Designing a minibinder against the cupin WbuC

A histidine marks the binding site on the target, a WbuC cupin fold metalloprotein from Bacteroidales. It lies on the strand that the 72-residue binder pairs with, and it also meets the binder's C-terminal tail.

Target sequence: MLLDNEFINSLLDRAKESPRLRQHYDLRNSAADTSQRMLNALLPGTEVAIHRHEETAETVVCLMGKLEEVIYEEVEEGNGQPTFREVSRQLLSPAEGKYGMQIPAGVWHTVHVIEPSVIFEAKDGAYKG

Starting binder: QEEKEKKFKMVVSKIKKYKKGGKTYYYAYASIYRGGKKYASIALSSPSKDEVKDIISALKEQVSEEEFRDIL

Predicted starting complex, target first:
Amino acid sequence: MLLDNEFINSLLDRAKESPRLRQHYDLRNSAADTSQRMLNALLPGTEVAIHRHEETAETVVCLMGKLEEVIYEEVEEGNGQPTFREVSRQLLSPAEGKYGMQIPAGVWHTVHVIEPSVIFEAKDGAYKG
Amino acid sequence: QEEKEKKFKMVVSKIKKYKKGGKTYYYAYASIYRGGKKYASIALSSPSKDEVKDIISALKEQVSEEEFRDIL
């Protein structure tokens, strides 16, 4: 199948109907595929919790729209409660020549969506002991 | 082996409260395992305890192999 504007816009239309204001599309060959490959259609206002992938790096490519990848460092307060300090903020926007980035394994991050966007993301799914 | 690699499991901490800048917040961690190995960690924080509970419930529903895969 072709990942053209027609297909990409169809994912955005589905995201508009989603309560979470986002819609993924799985590109794996099957559920048993060890690699993680997907598209995500994201609308402004979608809420993505700060998270990290413990052992897998992530490649993100923005095919359409404008969003920010926000990188955090976890800081432990004196009472043991976690807080997060923003370390960097990277704009992804194909119209501005900013196409993608790598996020290392174990790095805390989230996404802030500025305009309706579609990203391709790949993560190591390989479980290599 | 194959069965372990397909299964996601979520462990959620107790919801605790803390104060920052004169405001009260509620926080929890969700740890996601796949095949017994830690796969992802999710930090939840909100001034609304009900919002934290709602996100935890949504994550539990997404812990199926297909639904959880839309975590960015």

That histidine is target His51. Around it, target Ile50, Arg52 and Glu54 form backbone hydrogen bonds with binder strand 4. All structures and binding effects here come from computation, not measurement. Each step makes substitutions in the template, the best binder so far.

Problem 1. What follows from changing tyrosine 29 to asparagine, tyrosine 39 to histidine, glutamine 62 to tryptophan and aspartate 70 to isoleucine? Solution. The variant is predicted to bind worse and is dropped. It cannot be placed reliably, so the cause is unclear. Contacts at risk include the hydrogen bond from binder Tyr29, on strand 3, to target Glu74, and the salt bridge from tail Asp70 to target Arg20.

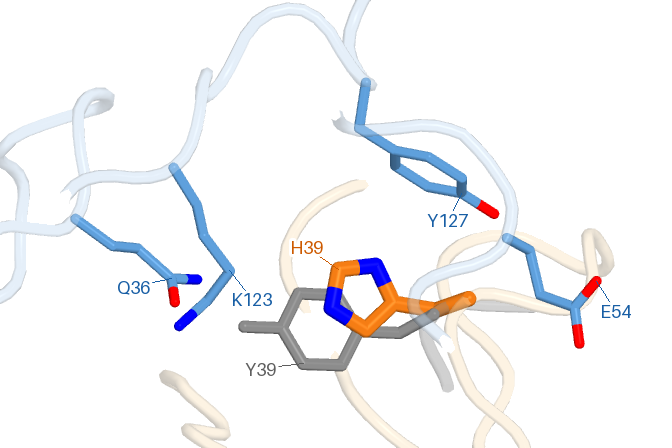
Tyrosine 39 to histidine, with the old side chain gray, the new one orange and target residues, including Glu54 and Tyr127, blue. The close-ups each come from a single predicted structure, whose polar contacts are dashed; the text goes by what most predictions agree on, which may be fewer bonds.

Problem 2. What do tyrosine 39 to asparagine and alanine 40 to methionine do on strand 4? Solution. The pair is predicted to stabilize the complex and enters the template. Position 39 keeps its backbone bond to target Glu54, while Met40 lies against target His51 and His53, where alanine made little contact. The longer reach plausibly helps, though neither substitution is tested alone.

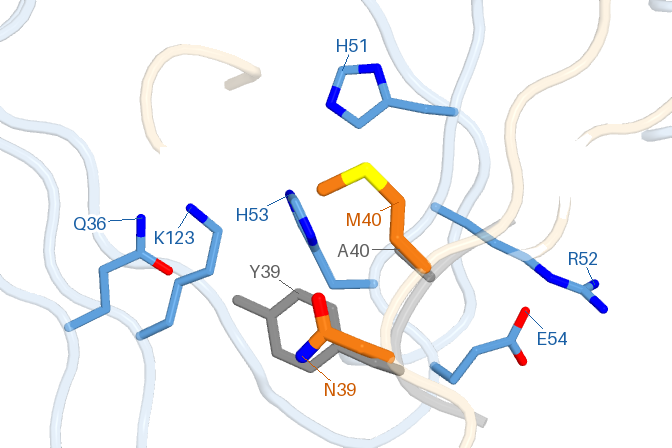
Tyrosine 39 to asparagine and alanine 40 to methionine, near target His51, His53 and Glu54.

Problem 3. How do arginine 34 to glutamate and serine 41 to glutamine fare? Solution. They score below the template and are discarded. Glu34, on strand 3, touches target Ala126, and binder Gln41 hydrogen-bonds to target Arg52 instead of Glu54. Despite a new salt bridge from binder Lys38, target Glu54 also loses its backbone bond to binder Asn39, suggesting frayed strand pairing.

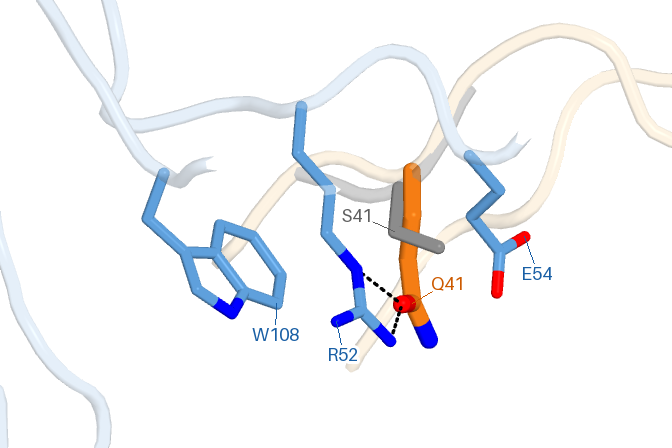
Serine 41 to glutamine, with target Arg52, Glu54 and Trp108.

Problem 4. What about isoleucine 42 to glutamate with alanine 43 to tyrosine, both on strand 4? Solution. Predicted binding is far worse, and the template stays. Ile42 had rested on target His51, and Ala43 on target Phe84 and Trp108. Without a dependable model of the new complex, neither substitution can be singled out.

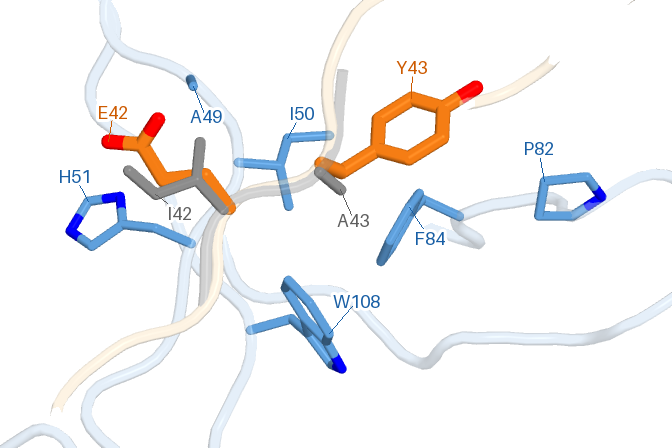
Isoleucine 42 to glutamate and alanine 43 to tyrosine, near target Ile50, His51 and Phe84.

Problem 5. What is the effect of lysine 6 to phenylalanine in helix 1? Solution. It is predicted to be neutral and is not kept. Lysine touched target Ala31, whereas phenylalanine finds no lasting partner, so that contact probably contributes little.

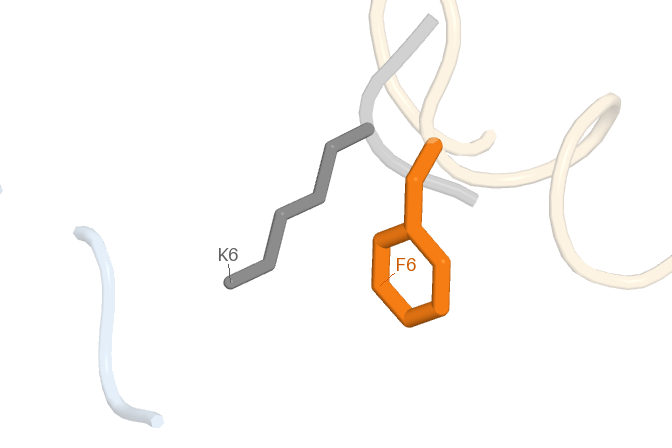
Lysine 6 to phenylalanine, with the old binder overlaid on the new pose and no target residue near enough to draw.

Problem 6. How does the tail respond to arginine 69 to methionine? Solution. The variant scores about level with the template, which remains. Methionine removes a positive charge beside target Arg28 and contacts target Asp26, Arg28 and Met38. However, binder Asp70 loses its salt bridges to target Arg20 and Arg22, so gains and losses may cancel.

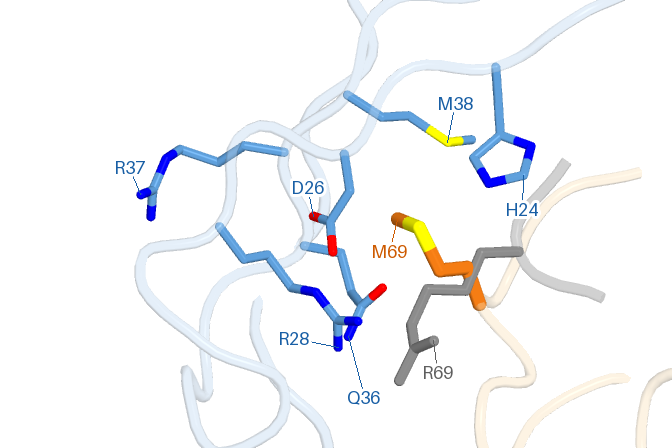
Arginine 69 to methionine, beside target Asp26, Arg28 and Met38.

Problem 7. What comes of tyrosine 29 to tryptophan and leucine 72 to phenylalanine? Solution. The pair is predicted to be deleterious and is set aside. Trp29 keeps tyrosine's packing but lacks the hydrogen bond to target Glu74. The terminal Leu72 had nestled against target Asn40, Leu42 and Val111, its backbone bonded to target histidines, while Phe72 merely lies against His51. Either larger side chain may fit poorly.

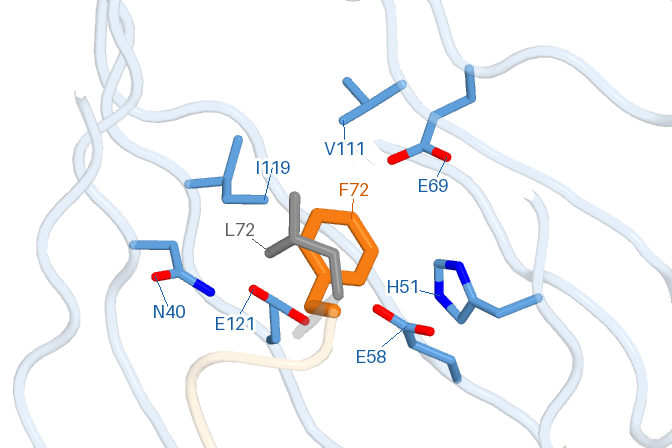
Leucine 72 to phenylalanine, with target Asn40, His51 and Val111.

Problem 8. What does isoleucine 71 to aspartate do in the tail? Solution. This design is predicted to bind far better and becomes the template. Isoleucine leaned on target His51; aspartate instead contacts target Met38 and hydrogen-bonds to target Asn40. The backbones of binder Asp70 and Leu72 gain bonds to target Lys123 and Glu121, respectively. This polar network apparently outweighs both Asp70's lost salt bridges and the new negative charge near Glu121.

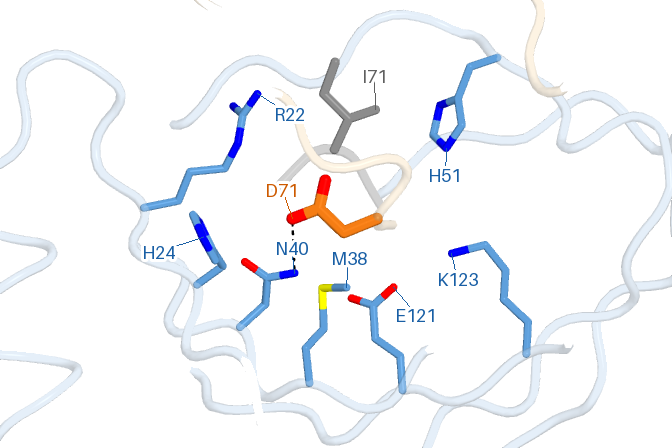
Isoleucine 71 to aspartate, among target Met38, Asn40, His51 and Glu121.

Problem 9. What happens with glutamate 5 to tyrosine, lysine 6 to valine, lysine 38 to tyrosine and leucine 72 to lysine? Solution. The set scores far below the template and is dropped. No trustworthy arrangement emerges. Placing a charge where leucine met target Leu42 and Val48 could be costly, but the helix 1 and strand 4 substitutions may also contribute.

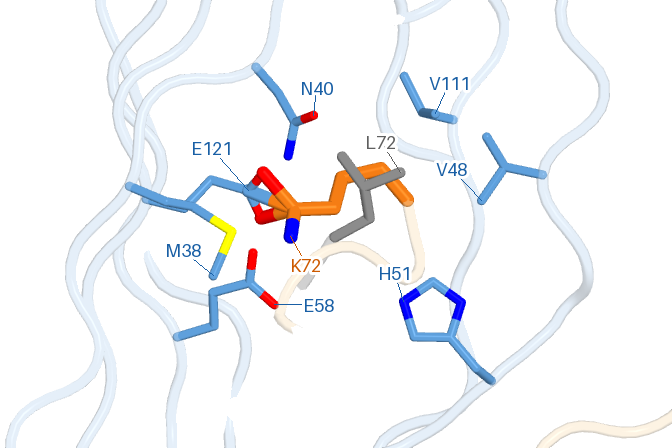
Leucine 72 to lysine, near target Asn40, Val48 and Glu121.

Problem 10. How does leucine 72 to glutamine fare alone? Solution. It is predicted to destabilize the complex, so leucine stays. Glutamine preserves the backbone bonds to target His51, His109 and Glu121 and adds a hydrogen bond to target Asn40, but gives up packing against target Arg22, Leu42 and Val48. The pocket seems to prefer an aliphatic side chain.

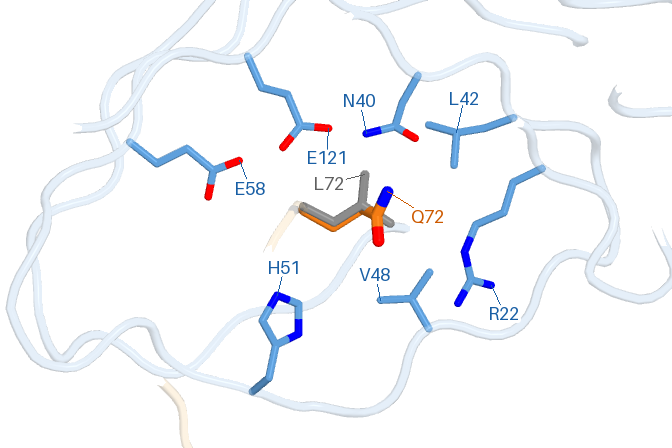
Leucine 72 to glutamine, with target Asn40, Leu42 and Val48.

Problem 11. What results from tyrosine 29 to phenylalanine, lysine 37 to arginine, serine 41 to aspartate and arginine 69 to tryptophan? Solution. Much worse binding is predicted, and none is retained. Binder Arg37 keeps the salt bridge to target Glu55, and Trp69 broadens the tail's contacts. But Phe29 cannot hydrogen-bond to target Glu74, and Asp41, though paired with target Arg52, puts negative charge beside target Glu54. These last two substitutions are plausible causes, though neither is isolated.

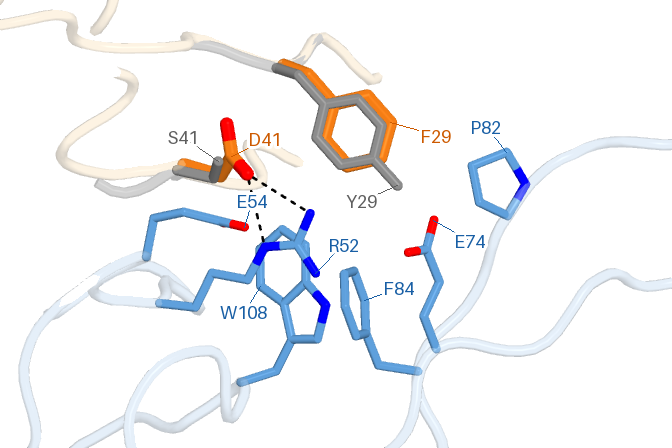
Serine 41 to aspartate and tyrosine 29 to phenylalanine, near target Arg52, Glu54 and Glu74.

Problem 12. What does methionine 40 to tyrosine do on strand 4? Solution. It is predicted to be strongly deleterious, and methionine remains. Both side chains contact target His51 and His53, so local contacts do not explain the result. Binder Tyr29 loses its hold on target Glu74 and Pro82, hinting that the rigid ring shifts the binder.

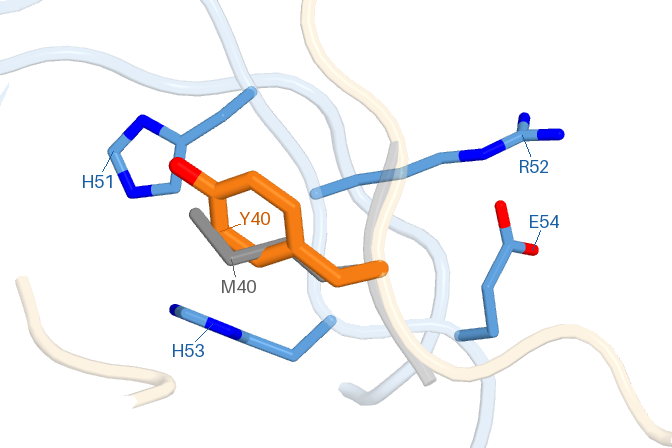
Methionine 40 to tyrosine, beside target His51 and His53.

Problem 13. How do tyrosine 29 to phenylalanine and arginine 34 to isoleucine affect strand 3's fit? Solution. The pair scores far below the template and is discarded. Phe29 still meets target Pro82 and Trp108 but has no hydroxyl for Glu74. Ile34 touches target Tyr127 instead of Ala126, and the tail loses contacts with target Lys123 and Met38. The missing hydroxyl is again a suspect, without proof.

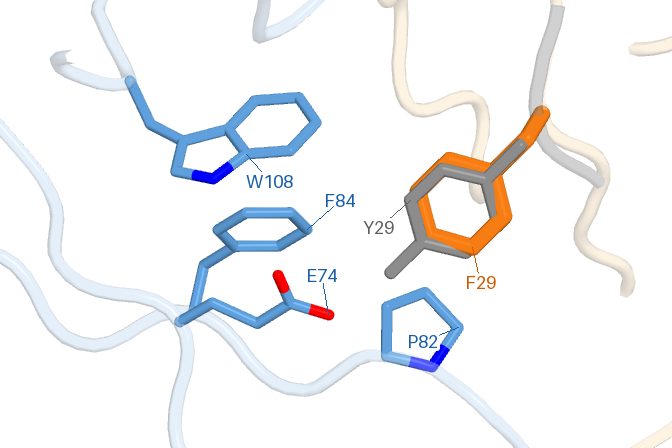
Tyrosine 29 to phenylalanine, with target Glu74, Pro82 and Trp108.

Problem 14. What follows from tyrosine 18 to phenylalanine, lysine 37 to arginine, alanine 43 to tyrosine and proline 47 to glutamine? Solution. The set is predicted to be beneficial, and all four join the template. Phe18, on strand 2, still touches target Gln81, Arg37 still pairs with target Glu55, and loop position 47 has no persistent partner. Tyr43 keeps its backbone bond and packs against target Ile50 and Phe84, where alanine met Phe84 and Trp108. Its ring may cover this hydrophobic patch better, though credit cannot be assigned. In hindsight, binder Glu42 looks the likelier problem in step 4.

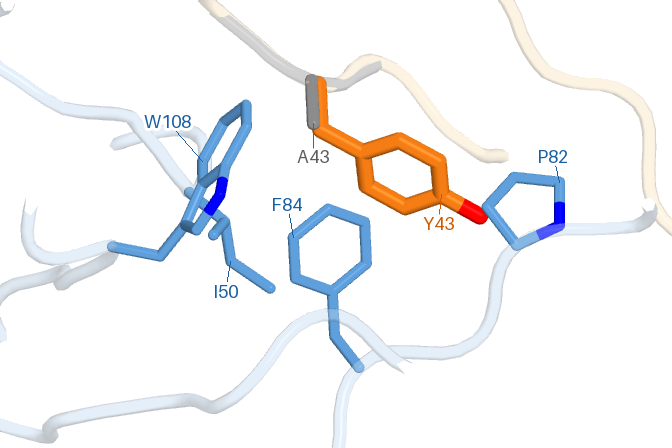
Alanine 43 to tyrosine, among target Ile50, Phe84 and Trp108.

Problem 15. What about tyrosine 29 to glutamine with asparagine 39 to glutamate? Solution. Together they are predicted to destabilize the complex greatly, leaving the template unchanged. Glu39 maintains the backbone bond to target Glu54, but Gln29 only grazes target Trp108. Losing tyrosine's packing and its bond to target Glu74 is the more evident explanation, though Glu39 may share responsibility.

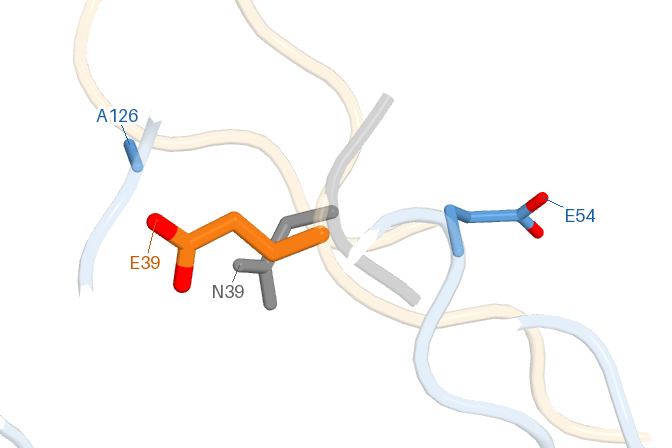
Asparagine 39 to glutamate, near target Glu54 and Ala126.

Problem 16. What do lysine 6 to leucine and glutamine 62 to glutamate do in the helices? Solution. Their predicted effect is neutral, and neither is adopted. Leu6 contacts target Ala32 and Thr34 instead of Ala31, and Glu62 turns a glancing contact with target Arg20 into a salt bridge. These contacts may be too peripheral to matter.

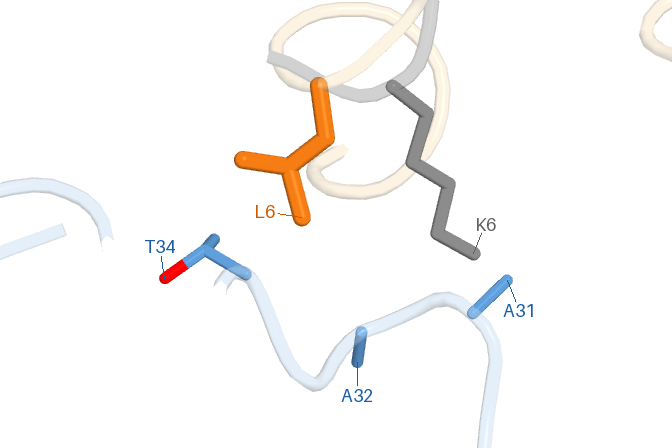
Lysine 6 to leucine, with target Ala31, Ala32 and Thr34.

Problem 17. What comes of arginine 37 to tyrosine, arginine 69 to threonine, aspartate 70 to threonine and aspartate 71 to tyrosine? Solution. The variant is predicted to bind far worse and is dropped. Position 37 loses its salt bridge to target Glu55. The tail now rests on target His24 and His51 but forfeits hydrogen bonds to target His24, Asn40, Glu121 and Lys123, probably undoing the gain of step 8.

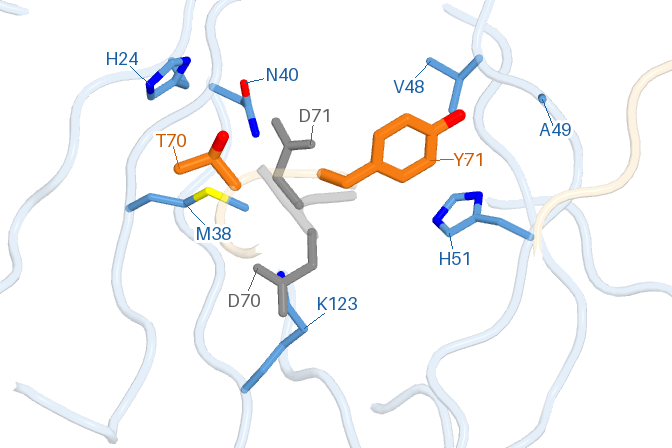
Aspartate 70 to threonine and aspartate 71 to tyrosine, near target His24, Asn40 and His51.

The best design is the template from step 14, which also carries the substitutions of steps 2 and 8. It is predicted to bind far better than the start, with a confidently modelled interface.

Final binder: QEEKEKKFKMVVSKIKKFKKGGKTYYYAYASIYRGGRKNMSIYLSSQSKDEVKDIISALKEQVSEEEFRDDL

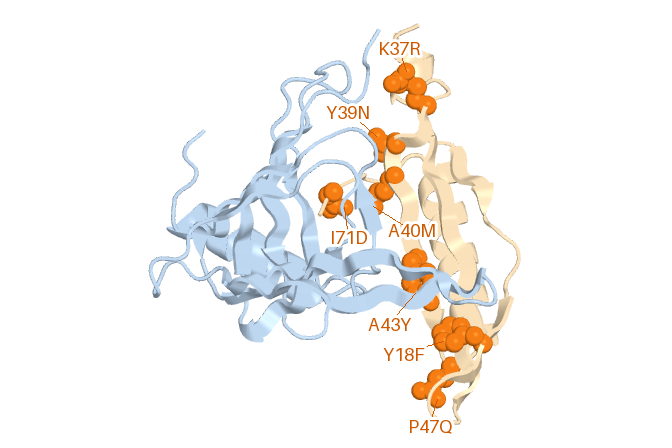
The final complex, with the target pale blue, the binder pale orange and side chains that differ from the start as orange spheres.

The predictions favor a binder that pairs a strand with target Ile50, Arg52 and Glu54 and tucks its tail in beside target His51. In the tail, single substitutions support a hydrogen-bonding aspartate at 71 and an aliphatic leucine at 72. On the strand, flexible Met40 is preferred to tyrosine against the target histidines.

Evidence from combined substitutions is less certain. It favors binder Tyr29, with a ring for target Pro82, Phe84 and Trp108 and a hydroxyl for target Glu74, along with a small polar Ser41, an aromatic Tyr43 and a positive residue at 37 facing target Glu55. The substitutions tried alone at binder positions 6 and 69 make little predicted difference. The predictions argue against polar or aromatic replacements at 72 and, more tentatively, against acids at 41 or 42 and any replacement of Tyr29.